# Substitutions in a nanobody against a cyanobacterial AraC family regulator

The target was an AraC family transcriptional regulator from Cyanophyceae, possibly a single domain of it.

Target sequence: MKPKTIEKIYEARARLVAQLESPPSVLELAQQVGLCDRTLRRGFRELFGTSVIGYLTQQRLYQAKDLLSQGNYTVAEVANNVGYSHLGHFSAAFRKQFGVSPKQWMLSN

Starting nanobody, numbered sequentially: DVQLQASGGGSVQAGGSLRLSCVASQNLSPGYIVGWYRQVPGSQRERVALIVDGYTYYAGSVEGRFTISRDNAKNSIYLQMNNLKPEDSAVYYCRAGDLGSYWGQGTQVTVSS

Computed backbone of the complex, before any changes:
């Protein structure tokens, strides 16, 4: 992979992380950094070990876990903060990632 | 375990400047996302500035006024805040990590009209 392409994939990661709650689509992200969709998707796999959507999901869920551990938020507030509009979808994704519900995590931590 | 210690907050009049510092207890991995966040009581913590792999990102409300920087030799992250406004008043927290995060304990910034 060319050095300039590597730079653009790291820029795409930076843009995605900066916009977790309202992220661009994969196509929009590719356009913003000057890559085609296929190159962006391949680059995320090669450099970060996951898909663009998988990376976004991981970042959202780990940030949610940190917020729940702080004890200052409801589960619904945390879900909204990290970009989930549906609490049920958030809870299912969180349980899939961490093996416990957000409520269980908050009560144990 | 990385411990982060934030400092440099204080009271300043609108239009003034402050520089926040955040010192890590050990070397920060080059791959870490580093940043500054802020929180007003009763609100959620908001991203102010990030460095991700050498790229910087700013919240729209602070762009052009705030500058984040990182000094790897000093294990430090800085936030230079210029042209401060009353709405910038908050507790400012530094962050470092990749998927999980280490957080500083915060430093208060108060901007008077």
């Amino acid at each position: 992979m060319k050095p300039k392409t590597i730079e653009k994939i790291y820029e795409a990661r930076a843009r995605l992380v900066a916009q977790l709650e309202s992220p661009p689509s994969v196509l929009e992200l590719a356009q913003q950094v000057g890559l085609c969709d296929r190159t962006l998707r391949r680059g995320f796999r090669e450099l970060f070990g996951t898909s663009v959507i998988g990376y976004l999901t991981q970042q959202r869920l780990y940030q949610a876990k940190d917020l729940l551990s702080q004890g200052n938020y409801t589960v619904a507030e945390v879900a909204n903060n990290v970009g989930y509009s549906h609490l049920g979808h958030f809870s299912a994704a969180f349980r899939k990632q961490f093996g416990v519900s957000p409520k269980q995590w908050m009560l144990s931590n | 375990d990385v411990q982060l210690q934030a400092s440099g907050g204080g009271s300043v009049q609108a239009g003034g400047s402050l520089r926040l510092s955040c010192v890590a207890s050990q070397n920060l991995s080059p791959g870490y996302i580093v940043g500054w966040y802020r929180q007003v009581p009763g609100s959620q913590r908001e991203r102010v500035a990030l460095i991700v792999d050498g790229y910087t990102y700013y919240a729209g409300s602070v762009e052009g006024r705030f500058t984040i920087s990182r000094d790897n030799a000093k294990n430090s992250i800085y936030l230079q805040m210029n042209n401060l406004k009353p709405e910038d008043s908050a507790v400012y927290y530094c962050r470092a990590g990749d998927l999980g995060s280490y957080w500083g304990q915060g430093t208060q910034v108060t901007v008077s009209s």

All structures and binding outcomes here are computed predictions, with no affinity measurements behind them.

## Y57->F

The binder's Y57, in CDR2, rested against target A18. Incorporating Y57->F was predicted to boost affinity, and the substitution was kept. F57 lay across target A14, R15 and A18, while binder Y55 gained contact with A14 and binder S101 hydrogen-bonded to target D66. Removing the hydroxyl probably let the ring settle more closely over the small alanines.

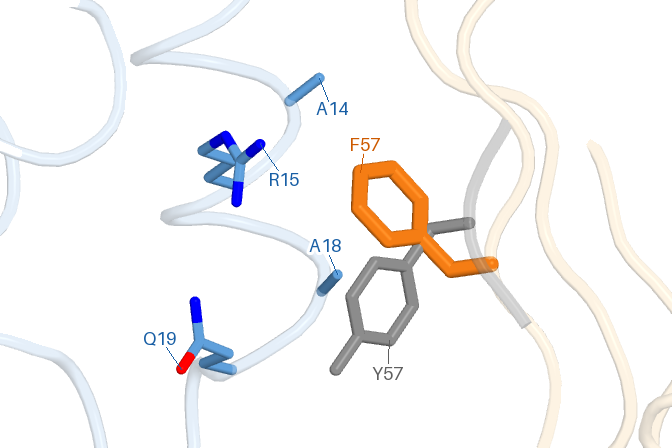
Y57->F beside target A14, R15 and A18, with the old side chain gray, the new one orange and target residues blue. Each close-up shows one of several predicted models, with close polar atoms joined by dashes; some don't hold up in repeat predictions, and the text doesn't count them.

## F57->Q

The binder's F57 covered target A14, R15 and A18. Glutamine here hurt predicted binding, so phenylalanine stayed. Q57 reached only A18, suggesting that a flexible, polar side chain was a poor substitute for a flat hydrophobic face.

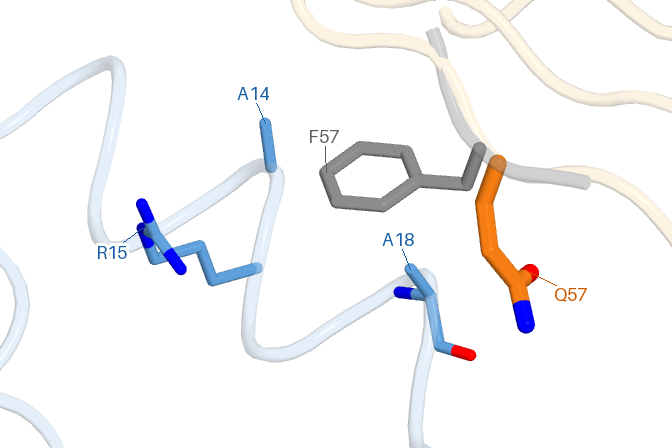
F57->Q beside target A14, R15 and A18.

## T56->A

The binder's T56, in CDR2, had no lasting target contact. Modelled engagement after T56->A was comparable to that of the best design so far, and threonine was retained. Alanine also stayed clear of the target, and binder L50 lost contact with target A18 at no evident cost.

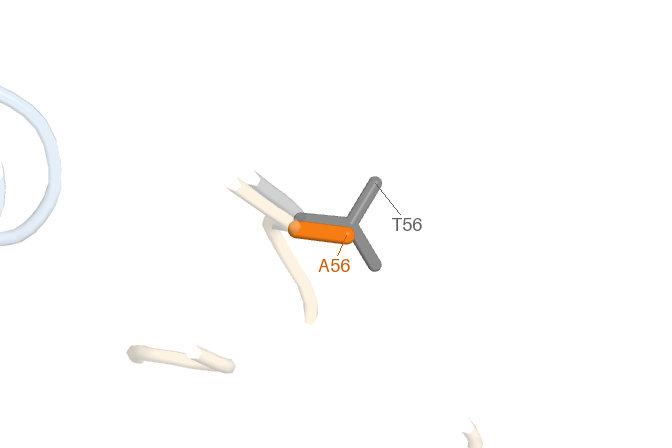
T56->A, with no target residue close enough to draw.

## V34->L

The binder's V34, in CDR1, made no steady contact with the target. In the V34->L variant, computed binding was stronger than in the best design so far, and leucine was carried forward. L34 made no steady contact either, and hydrogen bonds from binder Q44 to the target's E77 backbone and from binder R45 to target Q70 disappeared. The contacts did not explain the gain; better packing within the nanobody was one possibility.

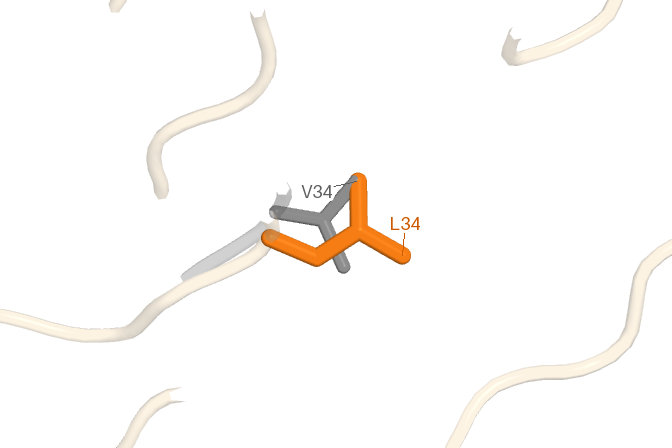
V34->L, with no target residue in range.

## Y55->S

The binder's Y55, in CDR2, lay against target E11 and A14. Y55->S left the nanobody a weaker predicted binder and was dropped. Serine only grazed A14. New framework contacts, from binder Q39 to target Y73 and binder Q44 to target E77 and N81, apparently could not make up for the surface the ring had covered.

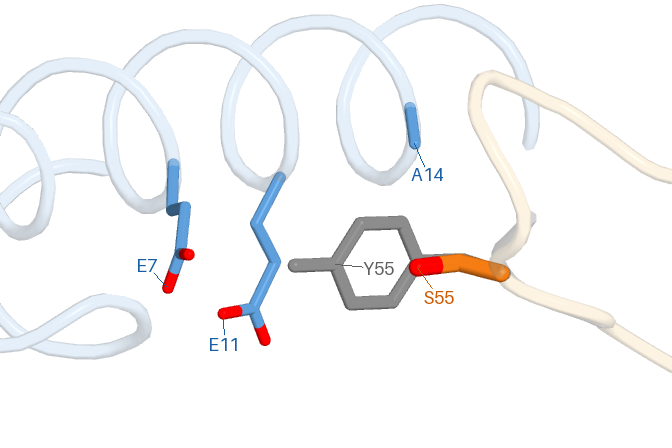
Y55->S near target E7, E11 and A14.

## L99->T

The binder's L99, in CDR3, nestled against target Q58 and Y62. Incorporating L99->T was expected to reduce affinity, so leucine remained. Threonine held Y62 but lost Q58, probably because it was too short to span both.

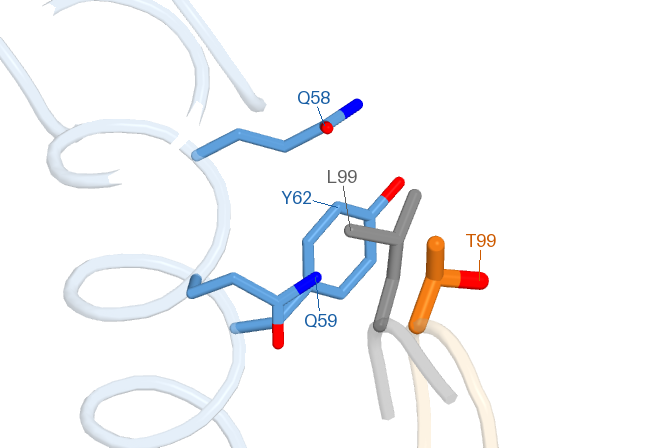
L99->T beside target Q58, Q59 and Y62.

## G100->E

The binder's G100, in CDR3, only brushed target Y62 and D66. Glutamate helped predicted binding and joined the design. E100 leaned against Y62 and formed a salt bridge with target K65. The gain likely came from adding a side chain that could lie along the ring and bring its negative charge to the lysine.

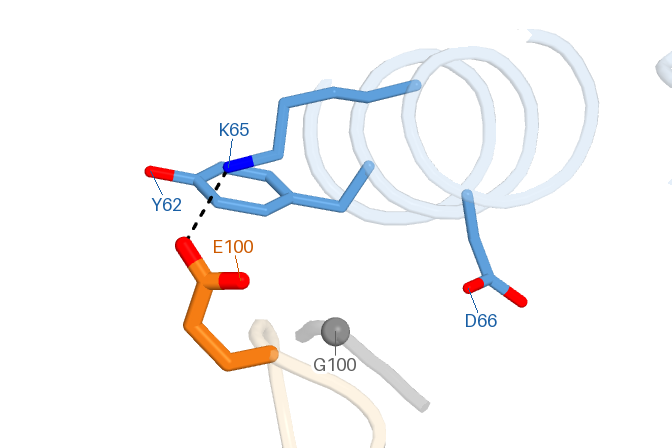
G100->E beside target Y62, K65 and D66.

## Y32->D

The binder's Y32, in CDR1, had no persistent partner on the target. With Y32->D, modelled engagement was about level with the best design so far, and the substitution was not adopted. D32 found no partner either, although binder S101 settled against target D66. Lying outside the interface probably let this position tolerate such different chemistry.

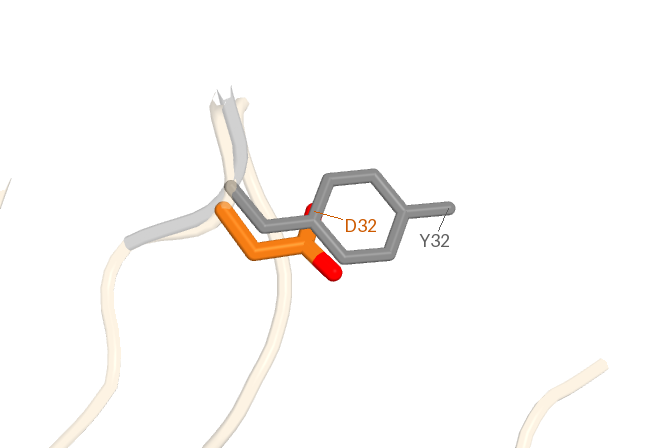
Y32->D, with no target residue near enough to show.

## L99->S

The binder's L99 still spanned target Q58 and Y62. In the L99->S variant, computed binding was weaker than in the best design so far, which kept its leucine. Serine retained only Y62, and the salt bridge between binder D98 and target R13 was lost. A small polar side chain seemed to underfill the site and may have loosened the loop.

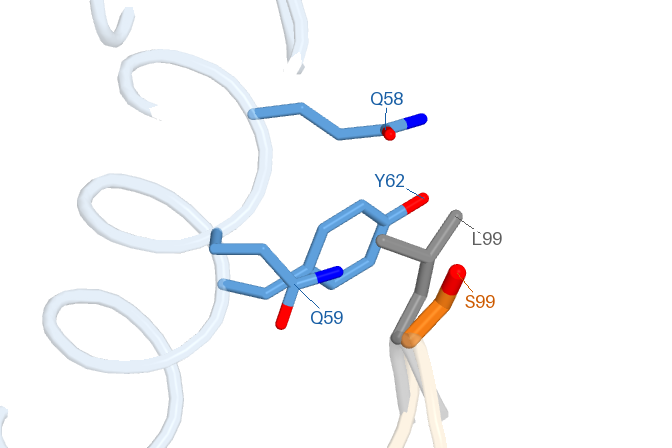
L99->S beside target Q58, Q59 and Y62.

## F57->Q again

The binder's F57, still against target A14, R15 and A18, was replaced in a design now carrying L34 and E100. F57->Q left it a weaker predicted binder and was set aside. Glutamine scarcely reached A18. Binder S101 gained contact with target D66, but salt bridges from binder R47 to target E21 and binder D53 to target R13 vanished. The ring may have helped seat the surrounding surface too.

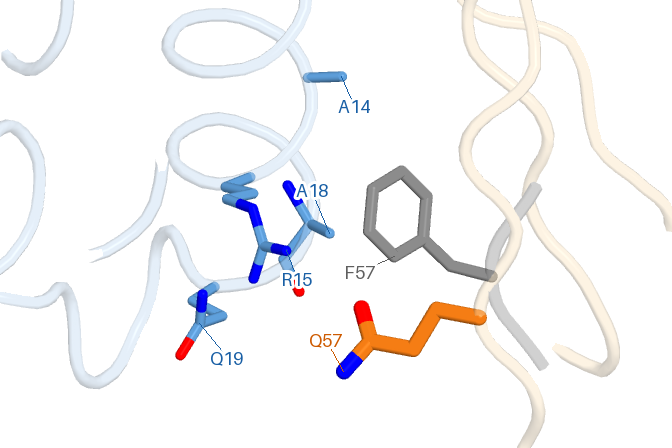
F57->Q near target A14, R15, A18 and Q19.

## L99->V

Valine replaced the binder's L99, which touched target Q58 and Y62. This was predicted to reduce affinity and was not kept. V99 contacted Y62 but missed Q58, just as threonine had. Because valine is nonpolar, the result suggested that leucine's reach mattered, beyond hydrophobicity alone.

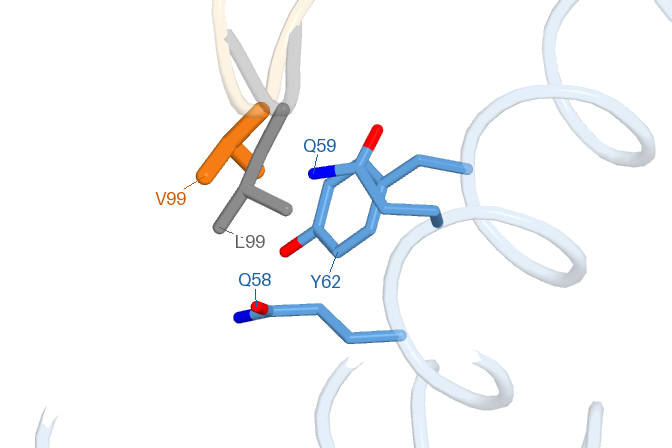
L99->V beside target Q58, Q59 and Y62.

## L99->D

Aspartate took the place of the binder's L99 against target Q58 and Y62. It hurt predicted binding severely and was discarded. As with serine, Y62 contact survived while Q58 contact and the bridge from binder D98 to target R13 were lost. The larger penalty plausibly came from partly burying a charge without a partner, next to the already acidic D98 and E100.

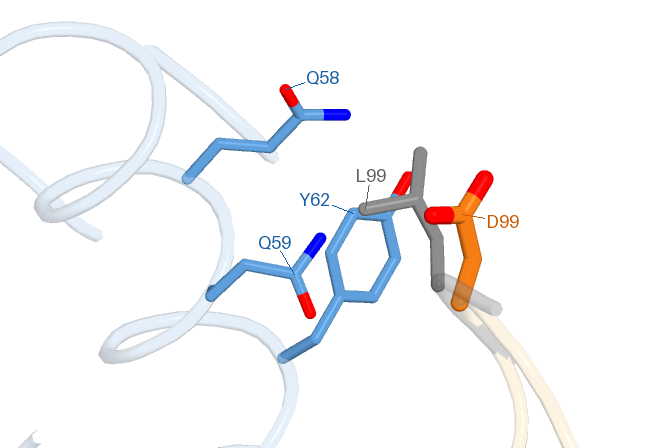
L99->D beside target Q58, Q59 and Y62.

## L28->I

The binder's L28, in CDR1, did not consistently touch the target. Modelled engagement with L28->I was comparable to that of the best design so far, so leucine stayed. Isoleucine made no lasting contact either, and a conservative swap outside the interface presumably had little to alter.

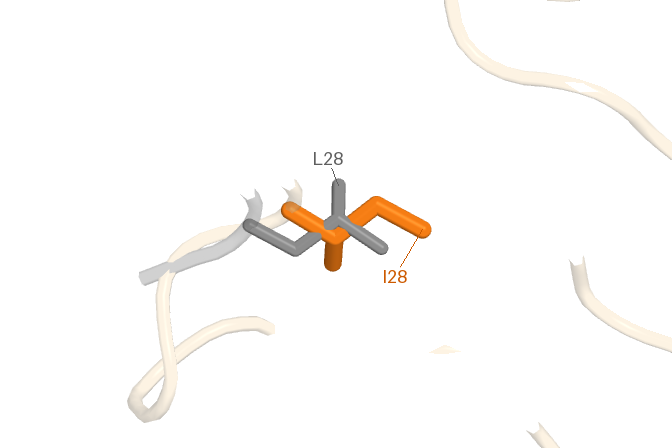
L28->I, with no target residue close enough to appear.

## D53->R

The binder's D53, in CDR2, sat against target Y10 and formed a salt bridge with target R13. In the D53->R variant, computed binding was far weaker than in the best design so far, and aspartate was retained. Arginine kept Y10 and paired with target E7 instead, while binder Q39, Q44 and L50 gained contacts with target Y73, N81 and V17, respectively. These apparently counted for little against losing the R13 bridge and placing a positive charge near that arginine.

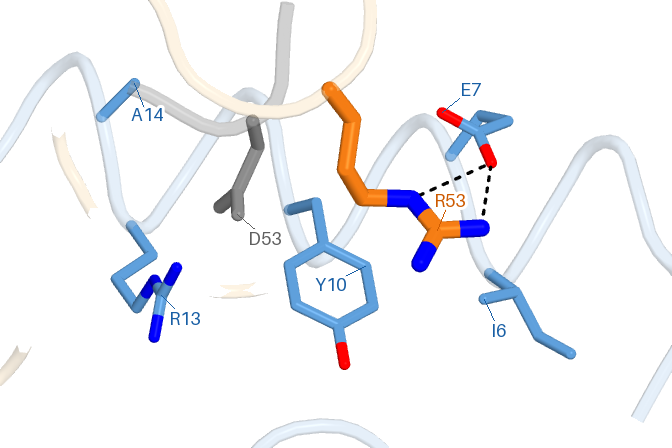
D53->R among target E7, Y10 and R13.

## S101->E

The binder's S101, in CDR3, made only glancing contact with target D66. S101->E left the nanobody a weaker predicted binder and was not carried forward. Glutamate brought its negative charge close to D66, making repulsion the likely cause. The backbone hydrogen bond from binder R45 to target Y73 also disappeared.

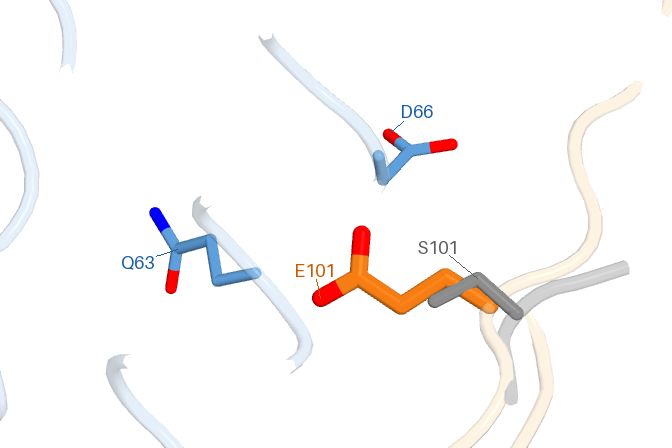
S101->E near target Q63 and D66.

## S101->Y

Tyrosine replaced the binder's S101 and its light touch on target D66. Incorporating S101->Y was predicted to boost affinity, and it was kept. Y101 rested against D66 and hydrogen-bonded to target Q59, while binder R95 gained a hydrogen bond to target Q63. A large, neutral side chain seemed to cover D66 without repulsion, outweighing the loss of binder R45's hydrogen bond to target Y73 and binder R47's salt bridge to target E21.

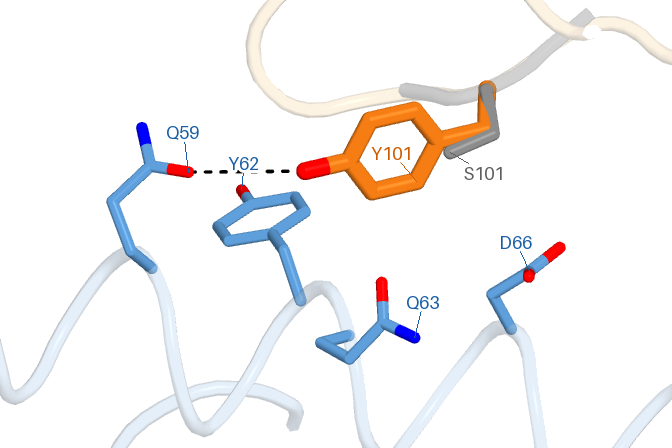
S101->Y among target Q59, Y62, Q63 and D66.

## The resulting design and the target's preferences

The best design overall carried V34->L + Y57->F + G100->E + S101->Y. Its predicted binding was far better than that of the starting nanobody, and its interface was modelled with confidence.

Final sequence: DVQLQASGGGSVQAGGSLRLSCVASQNLSPGYILGWYRQVPGSQRERVALIVDGYTFYAGSVEGRFTISRDNAKNSIYLQMNNLKPEDSAVYYCRAGDLEYYWGQGTQVTVSS

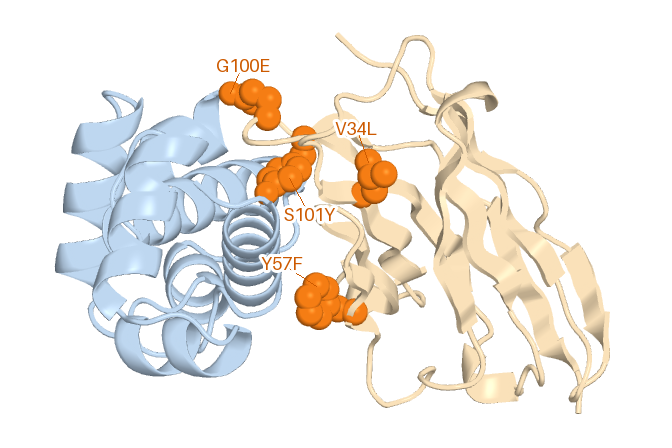
The final complex, with the target pale blue, the binder pale orange and side chains that differ from the start as orange spheres.

The predictions favored close coverage of two helical patches. On the target's Y10 to A18 stretch, they favored aromatic rings at binder 55 and 57, with phenylalanine preferred at 57, and aspartate at binder 53 facing target R13. Binder I33, L50 and V52 added nonpolar contact around target A14, V17 and A18, and binder D98 also paired with R13, though none of these was varied.

On the target's Q58 to D66 stretch, the predictions favored leucine at binder 99 to span Q58 and Y62, glutamate at 100 to meet K65, and tyrosine at 101 to cover D66 and reach Q59. Binder R95 and W103, also unvaried, engaged D66. Away from the interface, leucine was favored at binder 34, while the substitutions at 28, 32 and 56 made little difference.

The predictions argued against replacing the rings at binder 55 and 57 with smaller polar side chains, shortening or charging binder 99, and placing a positive charge at 53 near target R13 or a negative one at 101 beside target D66.